Engineer: The target is a GIY-YIG nuclease family protein from Pseudomonadota: MRERSPCVYIMASGHYGTLYTGATADIVARVLQHREGTFDGFTKEHGCTRLVWFDTTATMDDAFTAEKRTKRWRRDWKIVLIERDNPNWDDLAISLGLPPIAKS

The starting design is an 81-residue minibinder: GLTFREFLRKTYSPSLARALARLEENGPGTVEAFNNPDPEDPDSEEQPDVPLDLSDPEDRSFFEYLAQAYEDAKAAWEAAQ

This is the structural model for those sequences.
Amino acid sequence: MRERSPCVYIMASGHYGTLYTGATADIVARVLQHREGTFDGFTKEHGCTRLVWFDTTATMDDAFTAEKRTKRWRRDWKIVLIERDNPNWDDLAISLGLPPIAKS
Amino acid sequence: GLTFREFLRKTYSPSLARALARLEENGPGTVEAFNNPDPEDPDSEEQPDVPLDLSDPEDRSFFEYLAQAYEDAKAAWEAAQ
Repeated sequence: MRERSPCVYIMASGHYGTLYTGATADIVARVLQHREGTFDGFTKEHGCTRLVWFDTTATMDDAFTAEKRTKRWRRDWKIVLIERDNPNWDDLAISLGLPPIAKS
Repeated sequence: GLTFREFLRKTYSPSLARALARLEENGPGTVEAFNNPDPEDPDSEEQPDVPLDLSDPEDRSFFEYLAQAYEDAKAAWEAAQ
């Protein structure tokens, strides 16, 4: 059984690419949905399939609060946040057990 | 030698270099340095920024990271003079 934890996260279309902030109770399922283009909208339109940052929270309310705060941050601050923990913009989904994204 | 801003641009990624330059302009080590809007930033959203809230552990961690990064950058620049 996959462990589920509330998370706030950032998806990117690539290094210095388009950024999307979200919150979820199940980060693995959510990243798979973004990769498969299940959601019509911003991430499908811009190809935001790489998980470049995430943080777990104690509750979904905390995740939603962090999402609302982080969505409004300046782009430079979001990038600084990403690079603090992930300087090479690696796809963090791999560390969660997902396969690398198929060739693009 | 390089000015501090020139050093930042050569040493750090574009976003970090801009963030550190803003801290120098606004007085590093204060939450106001992070929270003040900057209409000169070409990537600024038209919507108002949400201020950092140091009672939030993530905001505090980010504040402390940038404040330390500024001090490290200043020391590195001075050593390179």

What is the site like?

Analyst: It is mostly helical, running from Arg69 to Arg84 of the target and joined by Tyr16 and Trp53. Hydrophobic Trp73, Trp77, Val80 and Leu81 lie among charged residues such as Arg72, Arg74 and Asp76. All structures and outcomes here are computed predictions, with no binding measured.

Engineer: Each round alters the parent, the best design so far. What happens with Leu16 to Asp, in the binder's second helix?

Analyst: The starting design has no reliable placement on the target, so its contacts are unknown. Computed binding goes down. The variant is also unplaced, leaving no structural explanation.

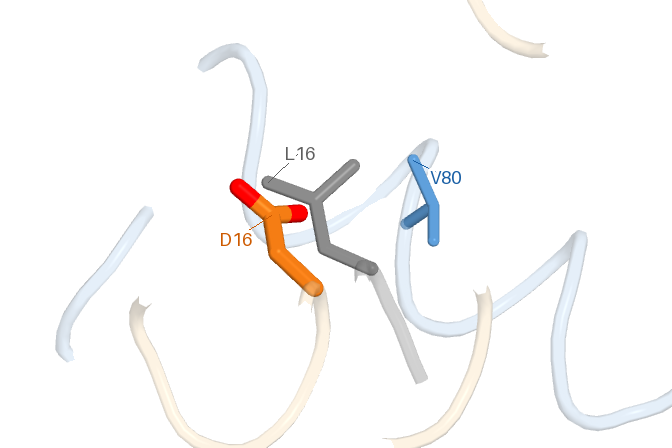
Leu16 to Asp near target Val80, with the old side chain gray, the new one orange and target residues blue. Each close-up shows one of several predicted models, with close polar atoms joined by dashes; the text counts only contacts that most of the models share.

Engineer: And Ser44 to Gln, in the fourth helix?

Analyst: It scores about level with the parent, which stays. The pose remains uncertain.

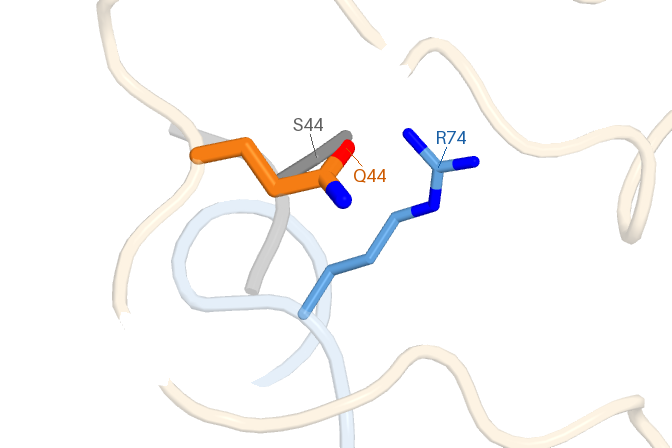
Ser44 to Gln, with target Arg74.

Engineer: Tyr65 to Gln, in the fifth helix?

Analyst: The calculation disfavors it. An aromatic ring is lost, but without a dependable pose its role is unclear.

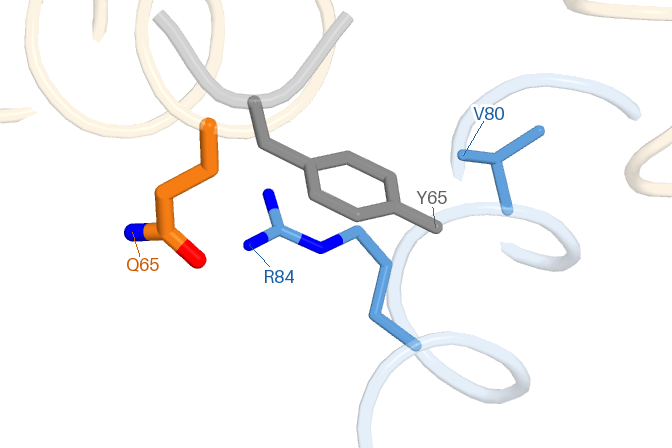
Tyr65 to Gln, with target Val80 and Arg84.

Engineer: Ser15 to Met, back in the second helix?

Analyst: That is predicted to be harmful. A longer, nonpolar side chain replaces a small polar one, though there are still no trustworthy contacts to interpret.

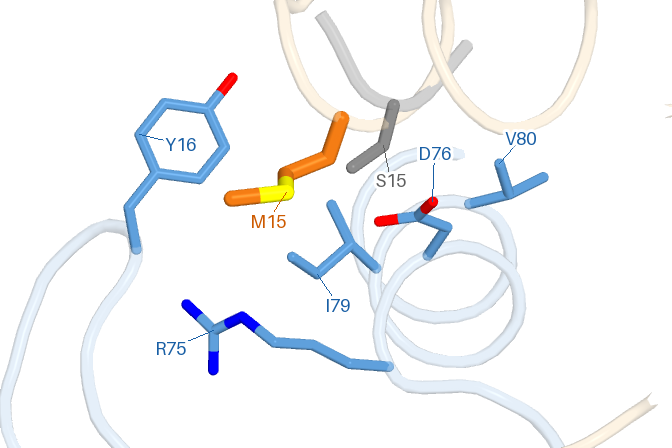
Ser15 to Met, with target Tyr16, Asp76 and Ile79.

Engineer: What about Asp49 to Ala, in a loop?

Analyst: It is predicted to be harmless but no help. Removing the charge leaves the placement unresolved, and the parent stays.

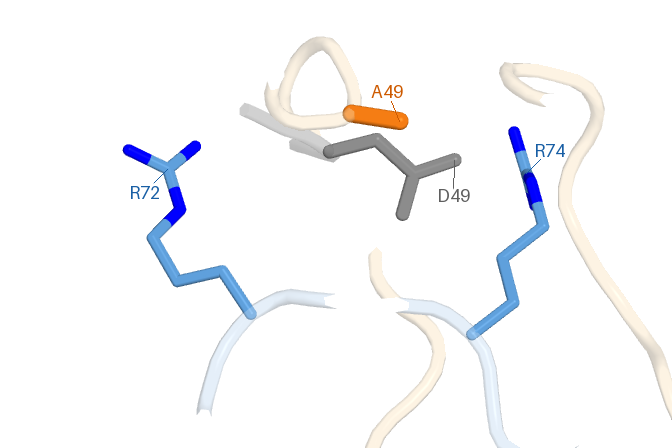
Asp49 to Ala, with target Arg72 and Arg74.

Engineer: Pro51 to Arg, in the same loop?

Analyst: Computed binding goes up, and this becomes the parent. The binder now has a credible pose, yet Arg51 makes no consistent contact with the target. Perhaps removing proline's backbone constraint lets the loop settle.

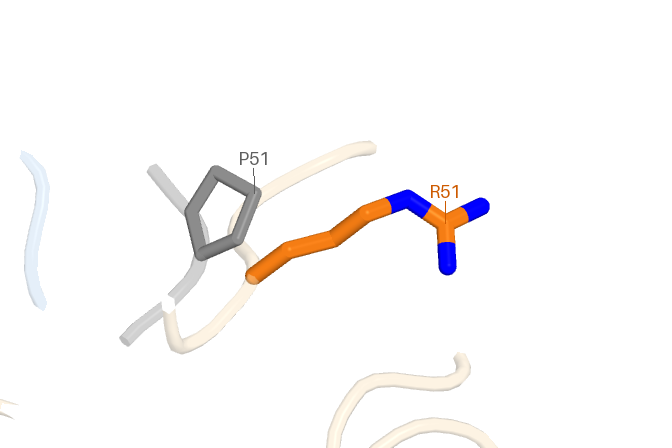
Pro51 to Arg, with no target residue close enough to draw.

Engineer: How does Leu16 to Phe fare?

Analyst: In this parent, Leu16 rests against target Val80. The variant scores below it and loses the defined pose, so the ring may be too bulky here.

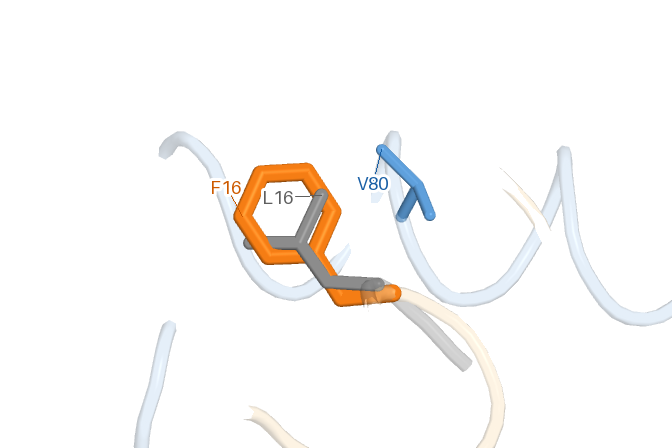
Leu16 to Phe, with target Val80.

Engineer: Ala19 to Leu, one turn along that helix?

Analyst: Ala19 has no lasting contact with the target. The substitution is favored by the calculation and carried forward. Leu19 reaches target Asp76, Trp77 and Val80, probably filling space that alanine leaves empty. Binder Ser15 also gains a backbone hydrogen bond to target Tyr16, although binder Asp38 now lies near the similarly charged Asp76.

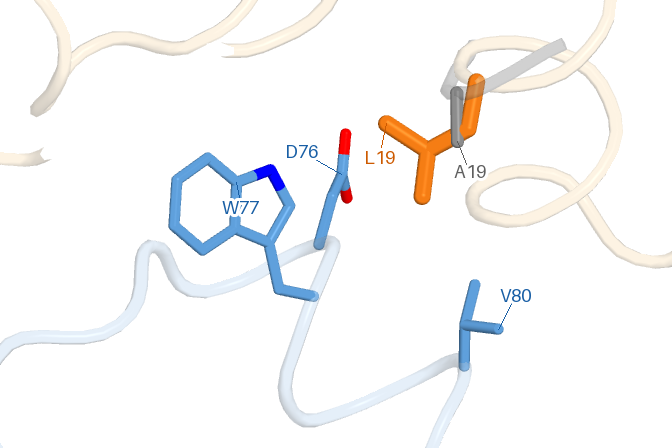
Ala19 to Leu, with target Asp76, Trp77 and Val80.

Engineer: What about Leu19 to His together with Asp43 to Glu, in the fourth helix?

Analyst: Leu19 has the contacts just described, while Asp43 only grazes target Arg75. The pair brings a large predicted loss, and the pose becomes uncertain. A polar histidine in a hydrophobic contact is the likelier cause, but neither substitution is tested alone.

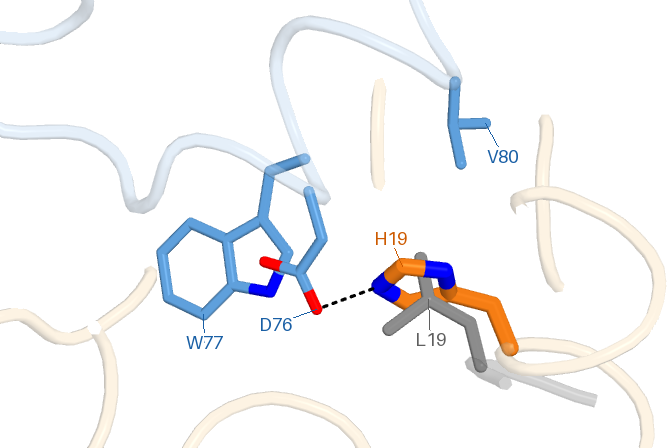
Leu19 to His, with target Asp76, Trp77 and Val80.

Engineer: Val50 to Thr, in the loop?

Analyst: Val50 lies against target Arg74 and Trp77. Computed binding goes down sharply, and no reliable placement survives. Threonine is nearly valine's shape, with a hydroxyl replacing a methyl, which suggests this position needs to be nonpolar.

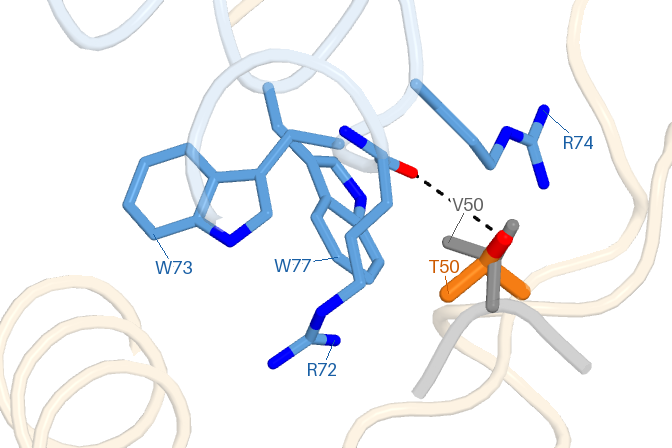
Val50 to Thr, with target Arg72, Trp73, Arg74 and Trp77.

Engineer: And Leu16 to Phe again, now that the parent carries Leu19?

Analyst: Leu16 still touches target Val80. The variant scores far below the parent. Phe16 meets target Val80 and Arg84, but with the binder in a different pose. Taken with the aspartate result, this suggests the position needs both leucine's hydrophobicity and its shape.

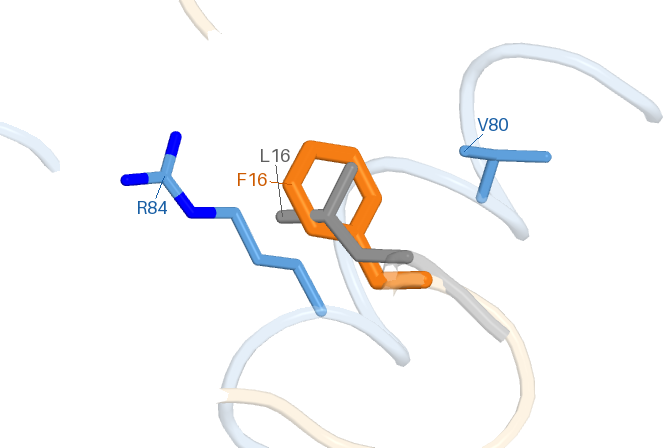
Leu16 to Phe, with target Val80 and Arg84 and the old binder laid onto the new pose.

Engineer: What does Tyr65 to Gln do in this parent?

Analyst: Tyr65 leans on target Val80 and Arg84. Replacing it is strongly disfavored by the calculation, and the binder has no clear placement. Glutamine probably cannot supply the broad, flat surface that a ring offers to valine and the arginine side chain.

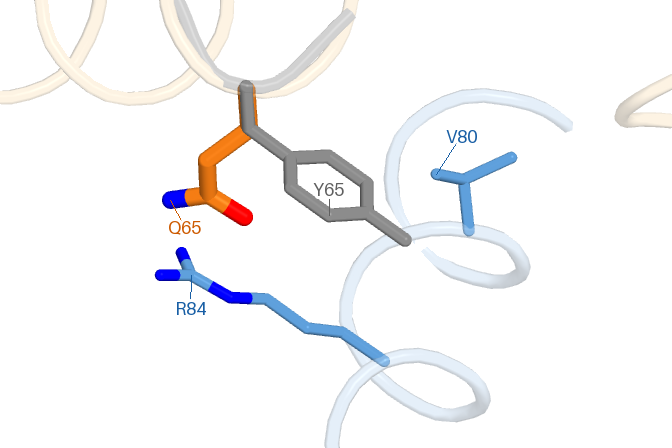
Tyr65 to Gln, with target Val80 and Arg84 and the variant laid onto the earlier design's pose.

Engineer: Phe34 to Leu, in the third helix?

Analyst: Phe34 contacts target Trp77. The substitution is predicted to be helpful and joins the parent. Leu34 makes a backbone hydrogen bond to target Arg74 instead. Binder Ser44 now touches Arg74 too, and binder Val50 reaches target Arg72. The smaller side chain may let this region settle closer, despite bringing binder Arg22 near Arg74's positive charge.

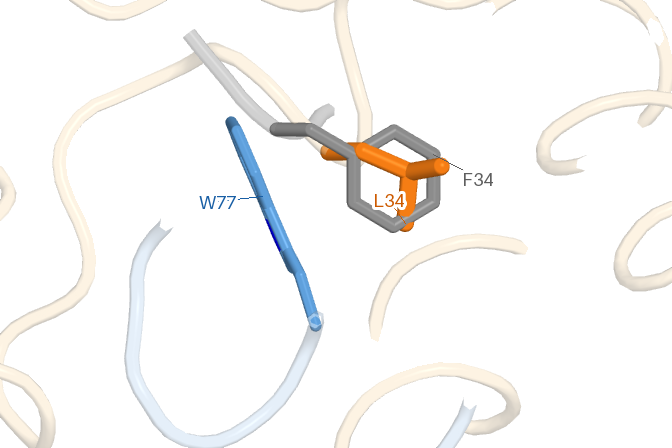
Phe34 to Leu, with target Trp77.

Engineer: What about Ser15 to Ala?

Analyst: Ser15 sits against target Asp76 and Ile79, hydrogen bonds to Asp76, and has that backbone bond to target Tyr16. The result is a predicted loss. Alanine keeps the packing but neither hydrogen bond. Since methionine is also disfavored, the small side chain's hydroxyl probably matters.

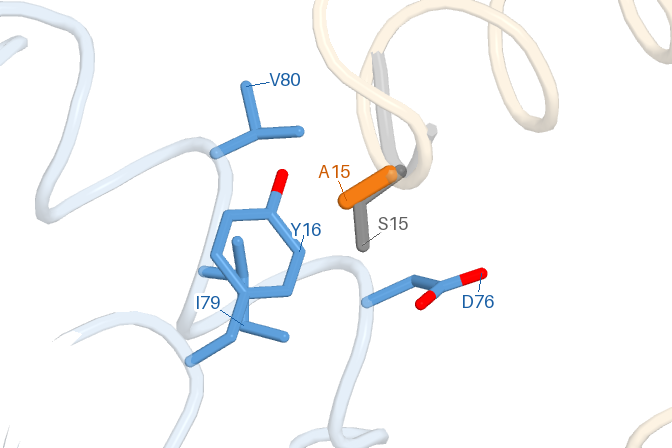
Ser15 to Ala, with target Tyr16, Asp76, Ile79 and Val80.

Engineer: Leu52 to Phe, in the loop?

Analyst: Leu52 nestles against target Trp73 and Trp77. Computed binding falls a long way. Phe52 touches the same tryptophans, but binder Pro14 loses its packing against target Tyr16, and Ser15 loses its backbone bond there. The larger ring may shift the binder enough to loosen another part of the interface.

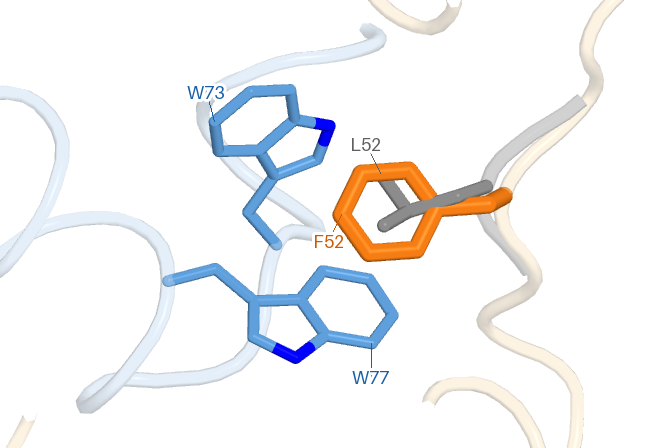
Leu52 to Phe, with target Trp73 and Trp77.

Engineer: How about Arg51 to Val in the loop, with Glu58 to Phe in the fifth helix?

Analyst: Arg51 just brushes target Trp77. Glu58 touches target Arg69 but lies near target Asp55, another negative charge. The pair scores above the parent, and both are kept. Val51 is still peripheral, while Phe58 meets target Trp53, Trp73 and Leu81. Trading charge repulsion for hydrophobic packing is a plausible explanation, though the two substitutions' effects cannot be separated.

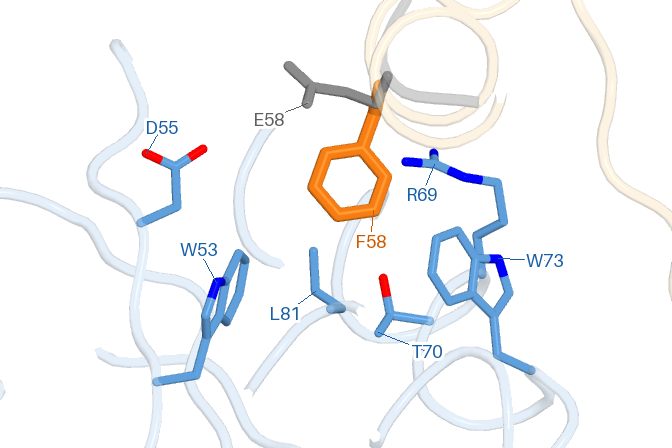
Glu58 to Phe, with target Trp53, Asp55, Arg69, Trp73 and Leu81.

Engineer: Asn36 to Gln with Gln47 to Asn, both in loops?

Analyst: Asn36 has a backbone hydrogen bond to target Arg74, and Gln47 skims target Arg72. Computed binding is essentially unchanged, so the parent stays. Gln36 keeps the backbone bond and Asn47 gains a hydrogen bond to Arg72, while binder Ser13 loses its bond to target Tyr16. These changes may cancel.

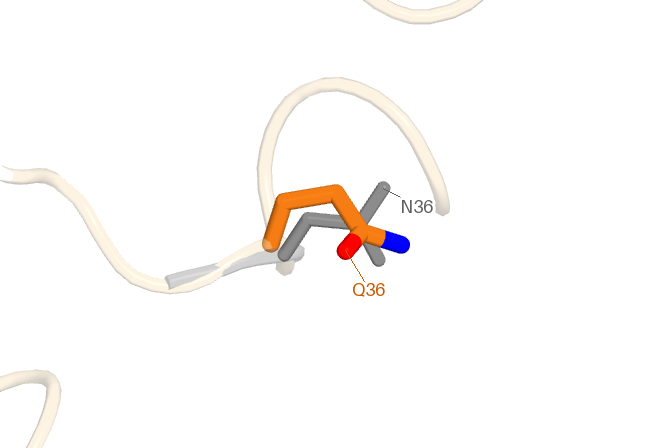
Asn36 to Gln, with no target residue close enough to draw.

Engineer: And Val50 to Trp with Leu52 to Tyr?

Analyst: Val50 now touches target Arg72 and Trp73, and Leu52 touches Trp73 and Trp77. The pair is predicted to be very harmful. Trp50 retains only Arg72, Tyr52 scarcely reaches target Arg69, and binder Tyr65 comes away from target Val80. The loop seems unable to fit such large rings against the tryptophans, although neither substitution can be blamed alone.

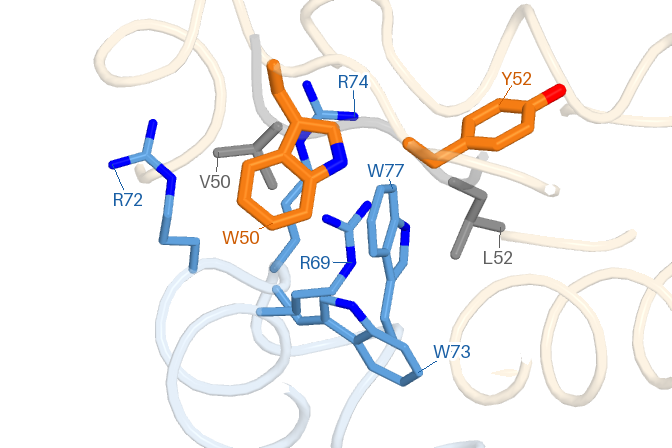
Val50 to Trp and Leu52 to Tyr, with target Arg69, Arg72, Trp73, Arg74 and Trp77.

Engineer: Which design comes out best overall?

Analyst: The one carrying Ala19 to Leu, Phe34 to Leu, Pro51 to Val by way of Arg, and Glu58 to Phe. Its computed binding is far above the start's, and its interface is confidently predicted. Its sequence is: GLTFREFLRKTYSPSLARLLARLEENGPGTVEALNNPDPEDPDSEEQPDVVLDLSDPFDRSFFEYLAQAYEDAKAAWEAAQ

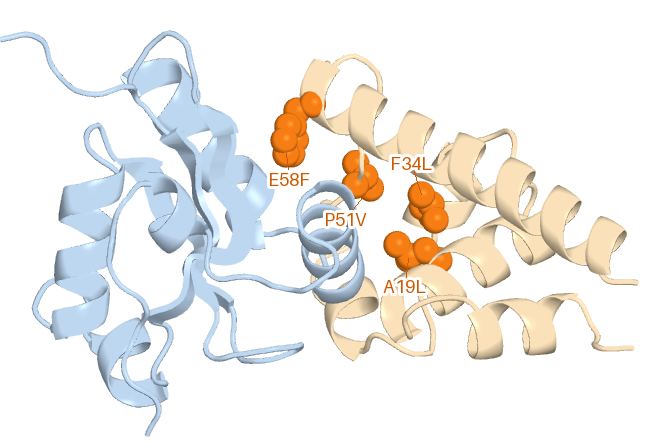
The final complex, with the target pale blue, the binder pale orange and side chains that differ from the start as orange spheres.

Engineer: So what does this target want from a binder?

Analyst: The predictions favor closely fitted hydrophobic cover over target Trp73, Trp77, Val80 and Leu81. On the binder, that means medium aliphatic side chains at Leu16, Leu19, Val50 and Leu52, and aromatic rings along the fifth helix at Phe58, Phe62 and Tyr65. Of those rings, only Tyr65 is tested alone, and Phe62 is never varied. Leucine is also preferred to phenylalanine at 34, and position 51 appears better without proline.

Polar contacts surround that core in the model. Binder Ser13 and Ser15 hydrogen bond to target Tyr16, and Ser15 also bonds to target Asp76, favoring a small hydroxyl side chain there. Binder residues 34 to 36 hold target Arg74 through backbone bonds. Salt bridges join binder Arg18 to target Asp76, binder Asp49 to target Arg72, and binder Asp56 and Asp59 to target Arg69, though their value is not established.

The predictions argue against polar replacements at binder positions 16, 50, 65 and probably 19, against losing the serine at 15, and against large rings at 16, 52 and possibly 50, where extra bulk appears to disturb the rest of the interface.